Interviewer: The target is a barstar (barnase inhibitor) domain-containing protein from Pseudonocardiaceae.

Target sequence: MSDYPRLLEDREVSVARAGEGRRARLRGWLDGYDGPRPLYRIELFLDGDRFTATAEDMFESLVRLRRQLEPGGWAIAVQGARRDTYPSGMCRDMGGGMQIYVMRTGEKTSEADLVDTLADADLDQIVSVAEQEAWHAEWWEAATGRRL

Starting minibinder: DSDRLVELDQEFDEKYGGGRPSSYTFRDFLKEVLSDENVPDLESDYDPVERVYRVYNKDSKDEDFIFVLRRR

Folding the sequences together gives this model.
């Protein structure tokens, strides 16, 4: 009997390119472990193509998927792709990247700010991976008074 | 209590830049915080149905070093 692969998410999501929207099928899996390393896999079925990525947490798998989509101009409307969301260390290492924090300028995170990484988000909230990382650095500096 | 784990997460974020990719992880940080507690192999588990994080010592998960963080 095998507990893996384990389906964690299977739903339709919105994607967009140059303002033209599409519906796509998103699946998230825990494929098991390579030694102590968990293997989280994300799949996106878009216009008959299958995009896939694997990483040690689901947020990182989503980042890798987004990097495959960005050259074609595609954005994926999920919480993990918003300008103002990012995982904490706990989110990655303990939560498998399945949840992340919504962050507000000048405020520290709280438990009430956790959202599911692969849940729907509004397209107007979505930015590039690079823009998301830059915004997180600015948020962190503002919240802590430190520089990264 | 869920507040303790969140407080440690915030402390880690302040010291080390949050969840940015790094060779020093939140799991490493927890091992140091618990250093003399003989907790070399922390395990974590997210239950998507109950929406709860559990952190426990792999060898004694039934009691002593279990943290439980319930979402909302």
């Amino acid at each position: 009997m095998s507990d893996y692969p384990r389906l964690l998410e299977d739903r339709e999501v919105s994607v967009a390119r140059a303002g033209e929207g599409r519906r796509a099928r998103l699946r998230g899996w825990l494929d098991g472990y390579d030694g102590p390393r968990p293997l989280y896999r994300i799949e996106l079925f878009l216009d008959g193509d299958r995009f896939t990525a694997t990483a040690e947490d689901m947020f990182e798998s989503l980042v890798r998927l987004r990097r495959q989509l960005e050259p074609g101009g595609w954005a994926i409307a999920v919480q993990g792709a918003r300008r103002d969301t990012y995982p904490s260390g706990m989110c990655r290492d303990m939560g498998g990247g399945m949840q992340i924090y919504v962050m507000r300028t000048g405020e520290k995170t709280s438990e009430a700010d956790l959202v599911d990484t692969l849940a729907d988000a509004d397209l107007d909230q979505i930015v590039s991976v690079a823009e998301q990382e830059a915004w997180h650095a600015e948020w962190w500096e503002a919240a802590t008074g430190r520089r990264l | 209590d869920s507040d303790r784990l969140v407080e440690l997460d915030q402390e880690f974020d302040e010291k080390y830049g949050g969840g940015r990719p790094s060779s020093y992880t939140f799991r490493d940080f927890l091992k140091e915080v618990l250093s003399d507690e003989n907790v070399p192999d922390l395990e974590s588990d997210y239950d998507p149905v109950e929406r709860v994080y559990r952190v426990y010592n792999k060898d004694s998960k039934d009691e002593d070093f279990i943290f439980v963080l319930r979402r909302r």

Designer: All structures and binding effects here are computed, not measured.

Interviewer: What do the binder mutations R20Y, F26V and S44N do?

Designer: Predicted affinity falls sharply, and no reliable pose emerges. R20 originally hydrogen-bonds to target E133 and H136, F26 covers target G89, M90, D93 and M94, and S44 also meets M94. Valine may underfill that patch, though no mutation is isolated. The starting design remains our template, the best so far.

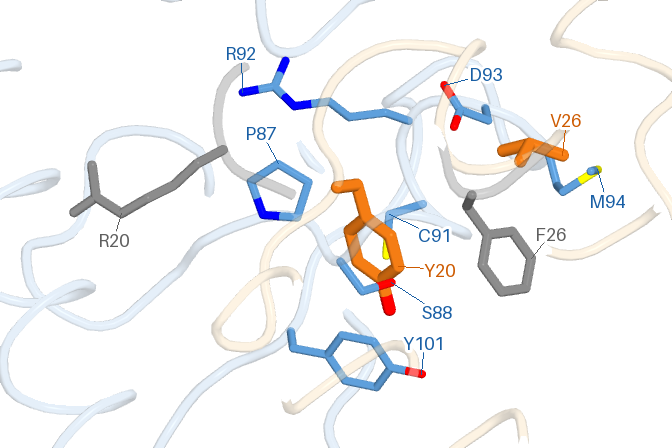
R20Y and F26V overlaid on the earlier pose, with old side chains gray, new ones orange, and target residues including R92, D93 and M94 blue. Throughout, dashed lines are the polar contacts of just the one model drawn; the text goes by what most predictions agree on, which may be fewer bonds.

Interviewer: How about L5I, R51H and Y53N?

Designer: Computed binding goes down. Isoleucine still meets target M90, but histidine loses the salt bridge to target D116. Asparagine only grazes target M94, giving up tyrosine's packing and its hydrogen bond to target Q99. The pose shifts, plausibly through those losses.

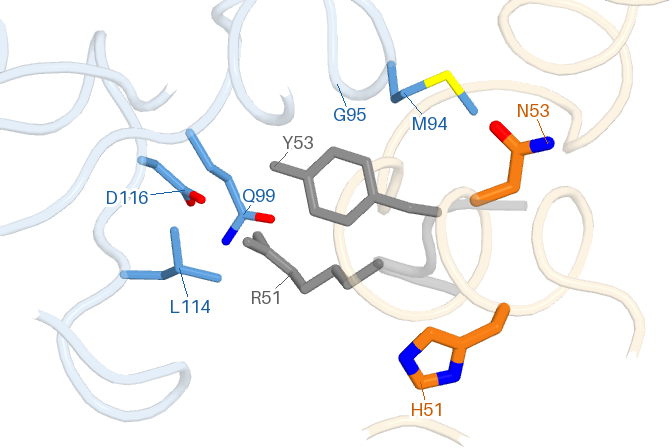
Y53N and R51H near target M94, Q99 and D116.

Interviewer: And S44A, V49D and R54L?

Designer: Predicted affinity rises greatly, making this mutant the template. D49 forms a salt bridge with target R6 where valine had no lasting contact. A44 keeps serine's contact with target M94, perhaps suiting that nonpolar side chain better, while L54 just brushes it. Any of them may contribute.

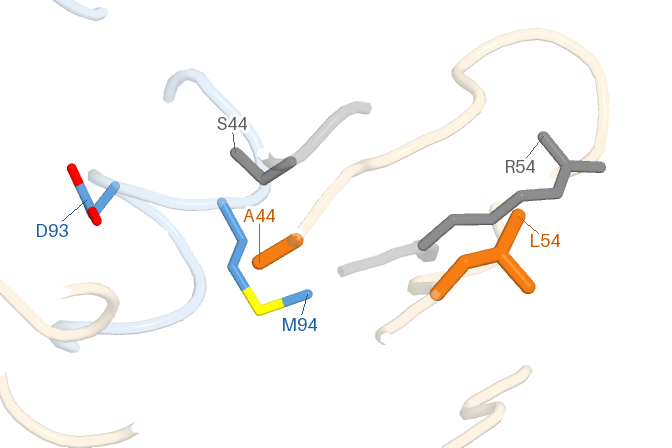
S44A and R54L near target D93 and M94.

Interviewer: What happens with E14K, R27L, D45R and R72V?

Designer: They are predicted to impair binding severely. Leucine loses R27's salt bridge and hydrogen bonds with target D93, and R45 puts positive charge beside target R6. Both are likely costs. K14 still rests against target T144, and position 72 stays unengaged.

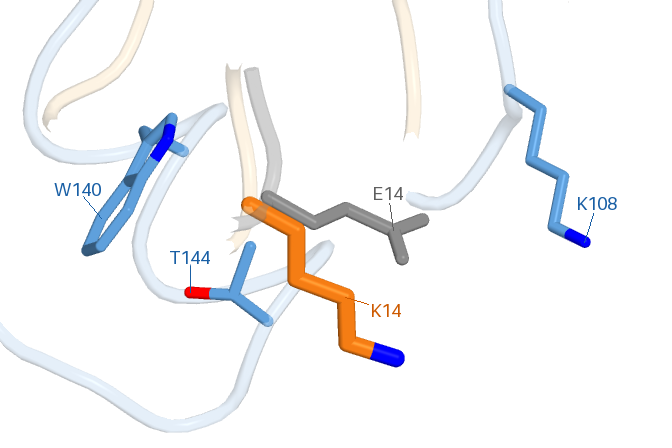
E14K near target K108, W140 and T144.

Interviewer: What about D3N, P21V, A44V and F65W?

Designer: Computed binding goes down steeply. N3 removes a like charge near target E111, but V21 loosens proline's contact with target R92, and the bridge to target R6 disappears. V44 still meets target M94, though its branching might displace the strand. Position 65 has no stable contact either way.

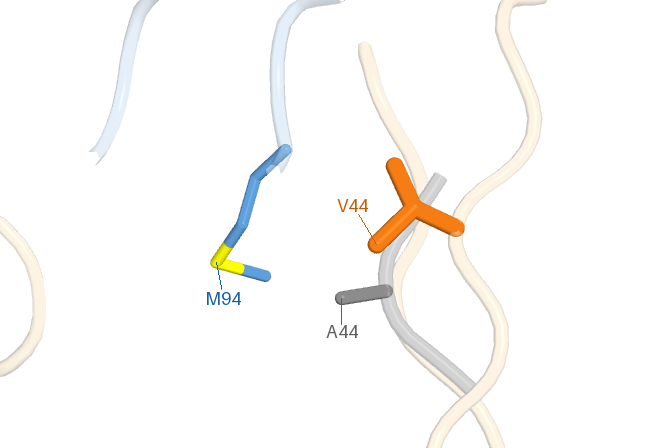
A44V beside target M94, with the old binder overlaid on the new pose.

Interviewer: And V6A, L42I and R51K?

Designer: Predicted affinity rises, and all three enter the template. Lysine preserves the salt bridge to target D116, alanine retreats from target E111, and position 42 stays off the interface. Binder T25 gains a hydrogen bond to target D93, but the contacts offer no clear explanation.

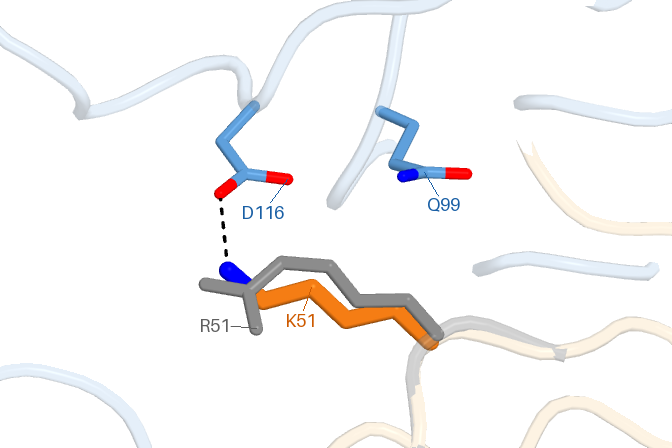
R51K near target Q99 and D116.

Interviewer: How do D3H, D13S and P48Y fare?

Designer: Computed binding is about level, so the template stays. H3 hydrogen-bonds to target E111, and Y48 extends proline's contacts to target L30, Y40 and M98. Serine loses D13's hold on target S88 and G89, so gains and losses may cancel.

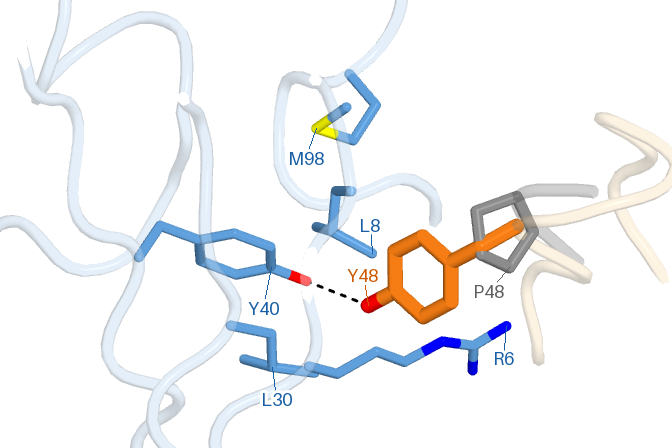
P48Y among target R6, L8, L30, Y40 and M98.

Interviewer: What of K15Q, G18A, G19A and R20Q?

Designer: Predicted affinity hardly moves, and none is kept. The binder loop loses backbone hydrogen bonds to target H136 and R92 and packing against target L148, while Q15 loses a glancing contact. These contacts seem dispensable in this template.

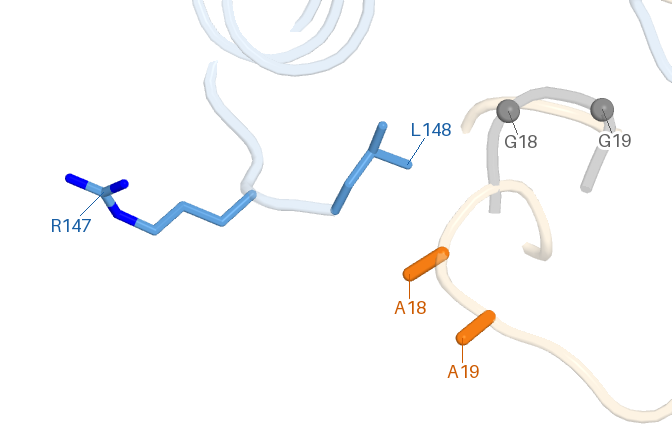
G18A and G19A near target R147 and L148, with the old binder overlaid on the new pose.

Interviewer: And D9L, A44L and Y46Q?

Designer: Computed binding drops sharply, leaving no dependable pose. Leucine cannot reproduce D9's hydrogen bonds to target S88, Y101 and the M90 backbone. Glutamine lacks the ring Y46 lays against target G95, M98 and Q99, and L44 may crowd target M94.

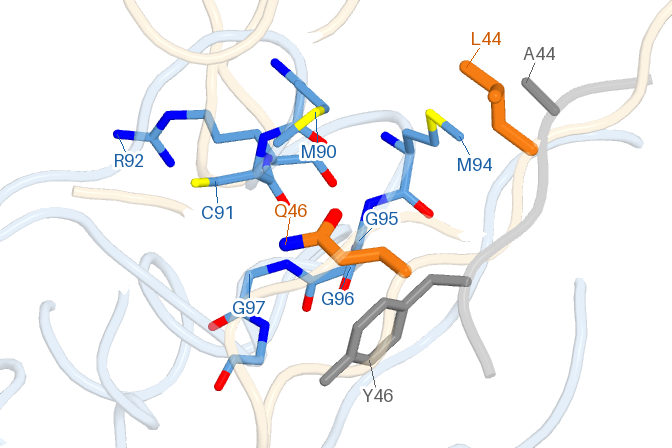
Y46Q and A44L overlaid on the earlier pose near target M94, G95 and M98.

Interviewer: What do N38G, P48I and R70K change?

Designer: Predicted affinity is essentially unchanged, and the template stands. Isoleucine meets target R6 and L8 as proline does, position 70 still skims target E111, and position 38 remains unengaged.

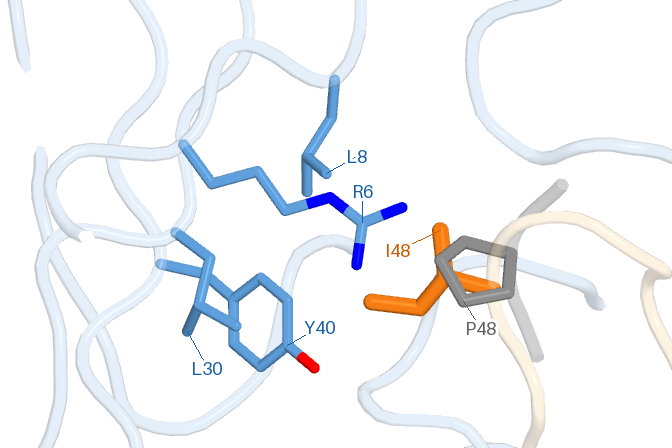
P48I near target R6 and L8.

Interviewer: How about D3G, E14L, G17I and R20K?

Designer: This mutant is predicted to impair binding greatly, and its placement is uncertain. Leucine cannot keep E14's salt bridge to target K108, and I17 adds bulk near target W140 and L148. Either might outweigh removing D3's repulsion with target E111.

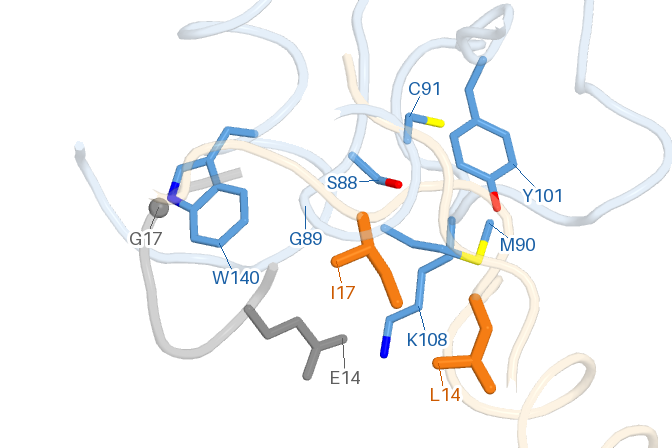
E14L and G17I overlaid on the earlier pose near target K108 and W140.

Interviewer: And Y24F, T25S and D49E?

Designer: Predicted affinity falls steeply, with no trustworthy pose. In the template, T25 hydrogen-bonds to target D93, D49 pairs with target R6, and Y24 has no lasting target contact. Exact geometry may matter, but contacts alone don't explain why such conservative mutations cost so much.

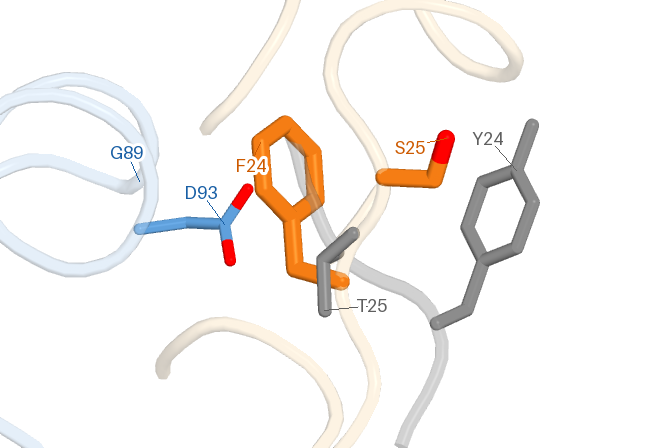
T25S and Y24F overlaid on the earlier pose near target G89 and D93.

Interviewer: What about D13Q, G17I, G18M and R27F?

Designer: Computed binding goes far down, and the pose is unresolved. Phenylalanine removes a positive charge beside target D93, glutamine alters the residue facing target S88, and replacing both glycines may strain the binder loop.

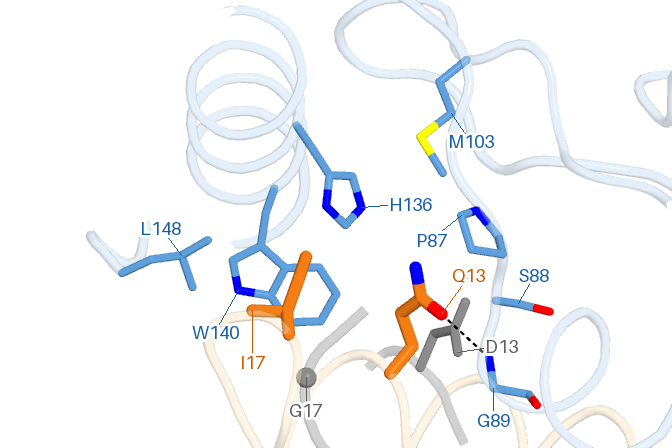
D13Q and G17I near target S88, G89, W140 and L148.

Interviewer: What follows from D13V, G18H, P48I and K51R?

Designer: A large fall in predicted affinity, without a credible pose. I48 and R51 are tolerated in earlier designs, which points toward V13 or H18. The residues they replace hydrogen-bond to target G89 and H136. Small replacements there appear tolerable, so bulk or branching may be responsible.

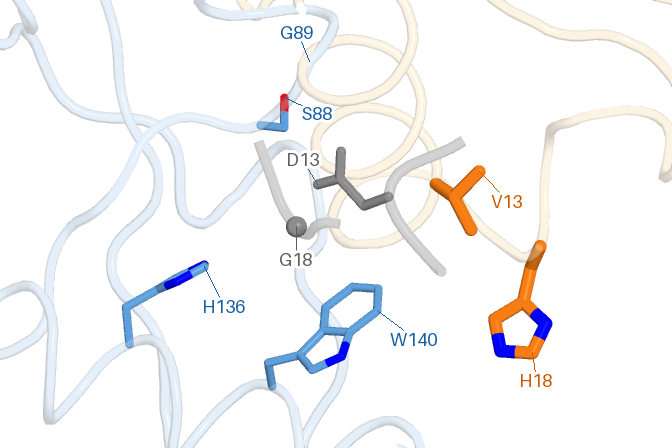
G18H and D13V overlaid on the earlier pose near target S88, G89 and H136.

Interviewer: And D45S, P48I, F65P and R71K?

Designer: They are predicted to improve binding, and this mutant becomes the template. K71 keeps arginine's contacts with target L114 and adds a hydrogen bond to the target's A112 backbone. That may help, though it isn't isolated. S45 still grazes target M94, I48 retains proline's contacts, and P65 stays off the interface.

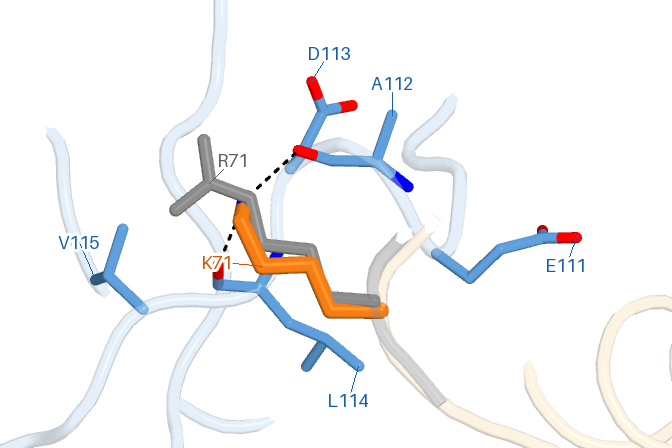
R71K near target E111, A112 and L114.

Interviewer: How do L5D, R20I and Y53N fare?

Designer: Predicted affinity falls heavily, and no pose is convincing. Aspartate puts charge where L5 meets nonpolar target M90, and isoleucine cannot make arginine's side-chain hydrogen bonds. Asparagine removes the ring covering target M90, M94 and G95. Both mutants containing Y53N lose ground, suggesting that the ring matters.

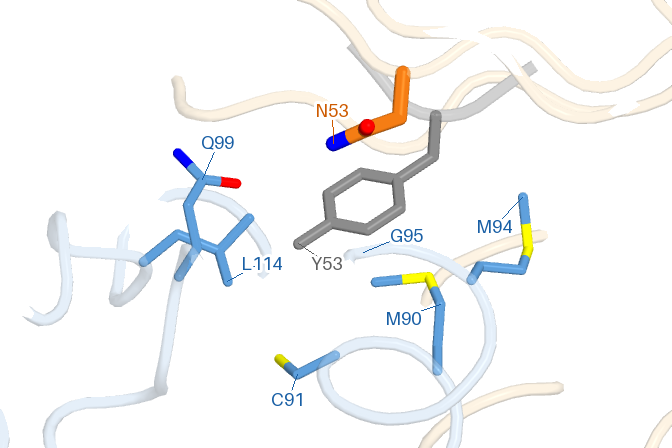
Y53N overlaid on the earlier pose near target M90, M94 and Q99.

Interviewer: What about G19Q, R20F and K71W?

Designer: Computed binding goes down sharply. Tryptophan spreads over target M90, C91, G95, Q99 and L114 but loses lysine's hydrogen bonds. Q19 loses the backbone bond to target R92, and F20 exchanges bonds with target E133 and H136 for contact with target G89. The added packing apparently cannot compensate.

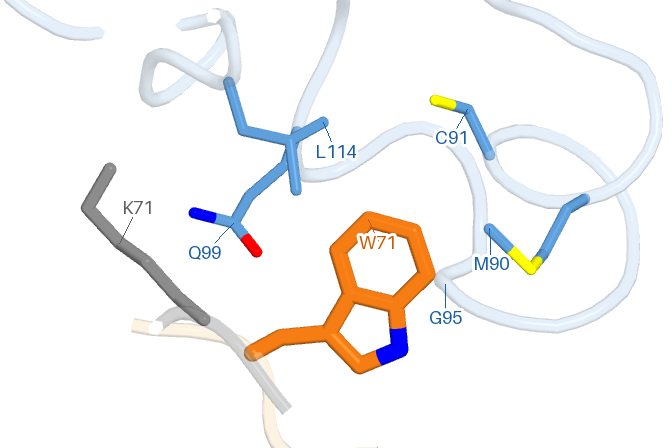
K71W near target M90, Q99 and L114, with the old binder overlaid on the new pose.

Interviewer: Which design is best overall?

Designer: The template carrying V6A, L42I, S44A, D45S, P48I, V49D, R51K, R54L, F65P and R71K. Its predicted affinity is far above the starting design's, and its interface is confidently modelled.

Final sequence: DSDRLAELDQEFDEKYGGGRPSSYTFRDFLKEVLSDENVPDIEASYDIDEKVYLVYNKDSKDEDPIFVLRKR

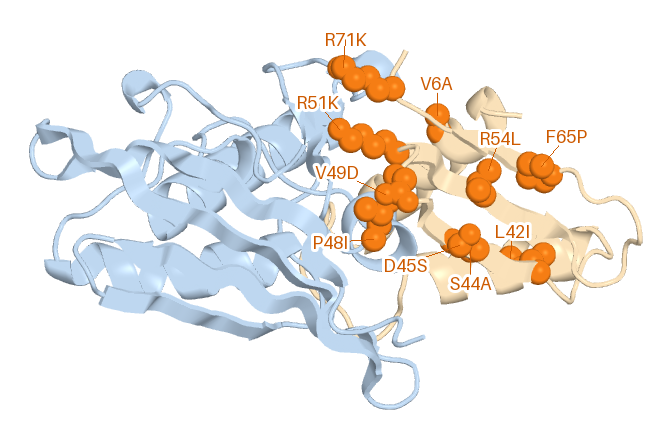
The final complex, with the target pale blue, the binder pale orange and mutated side chains as orange spheres.

Interviewer: What does this target want from a binder?

Designer: The predictions favor nonpolar cover for target M90, M94 and their neighbors, supplied by binder L5, aromatic F26, Y46 and Y53, and a small A44. Around that patch they favor complementary charges: binder D49 with target R6, binder R27 with target D93, and lysine or arginine at binder position 51 with target D116. Binder D9, T25 and K71 add hydrogen bonds.

Because the mutations come in groups, individual rules are inferences. Still, the predictions argue against bulk at binder positions 17, 18 and 44, positive charge near target R6, losing the interface's aromatic rings, and trading hydrogen bonds or salt bridges for more hydrophobic surface.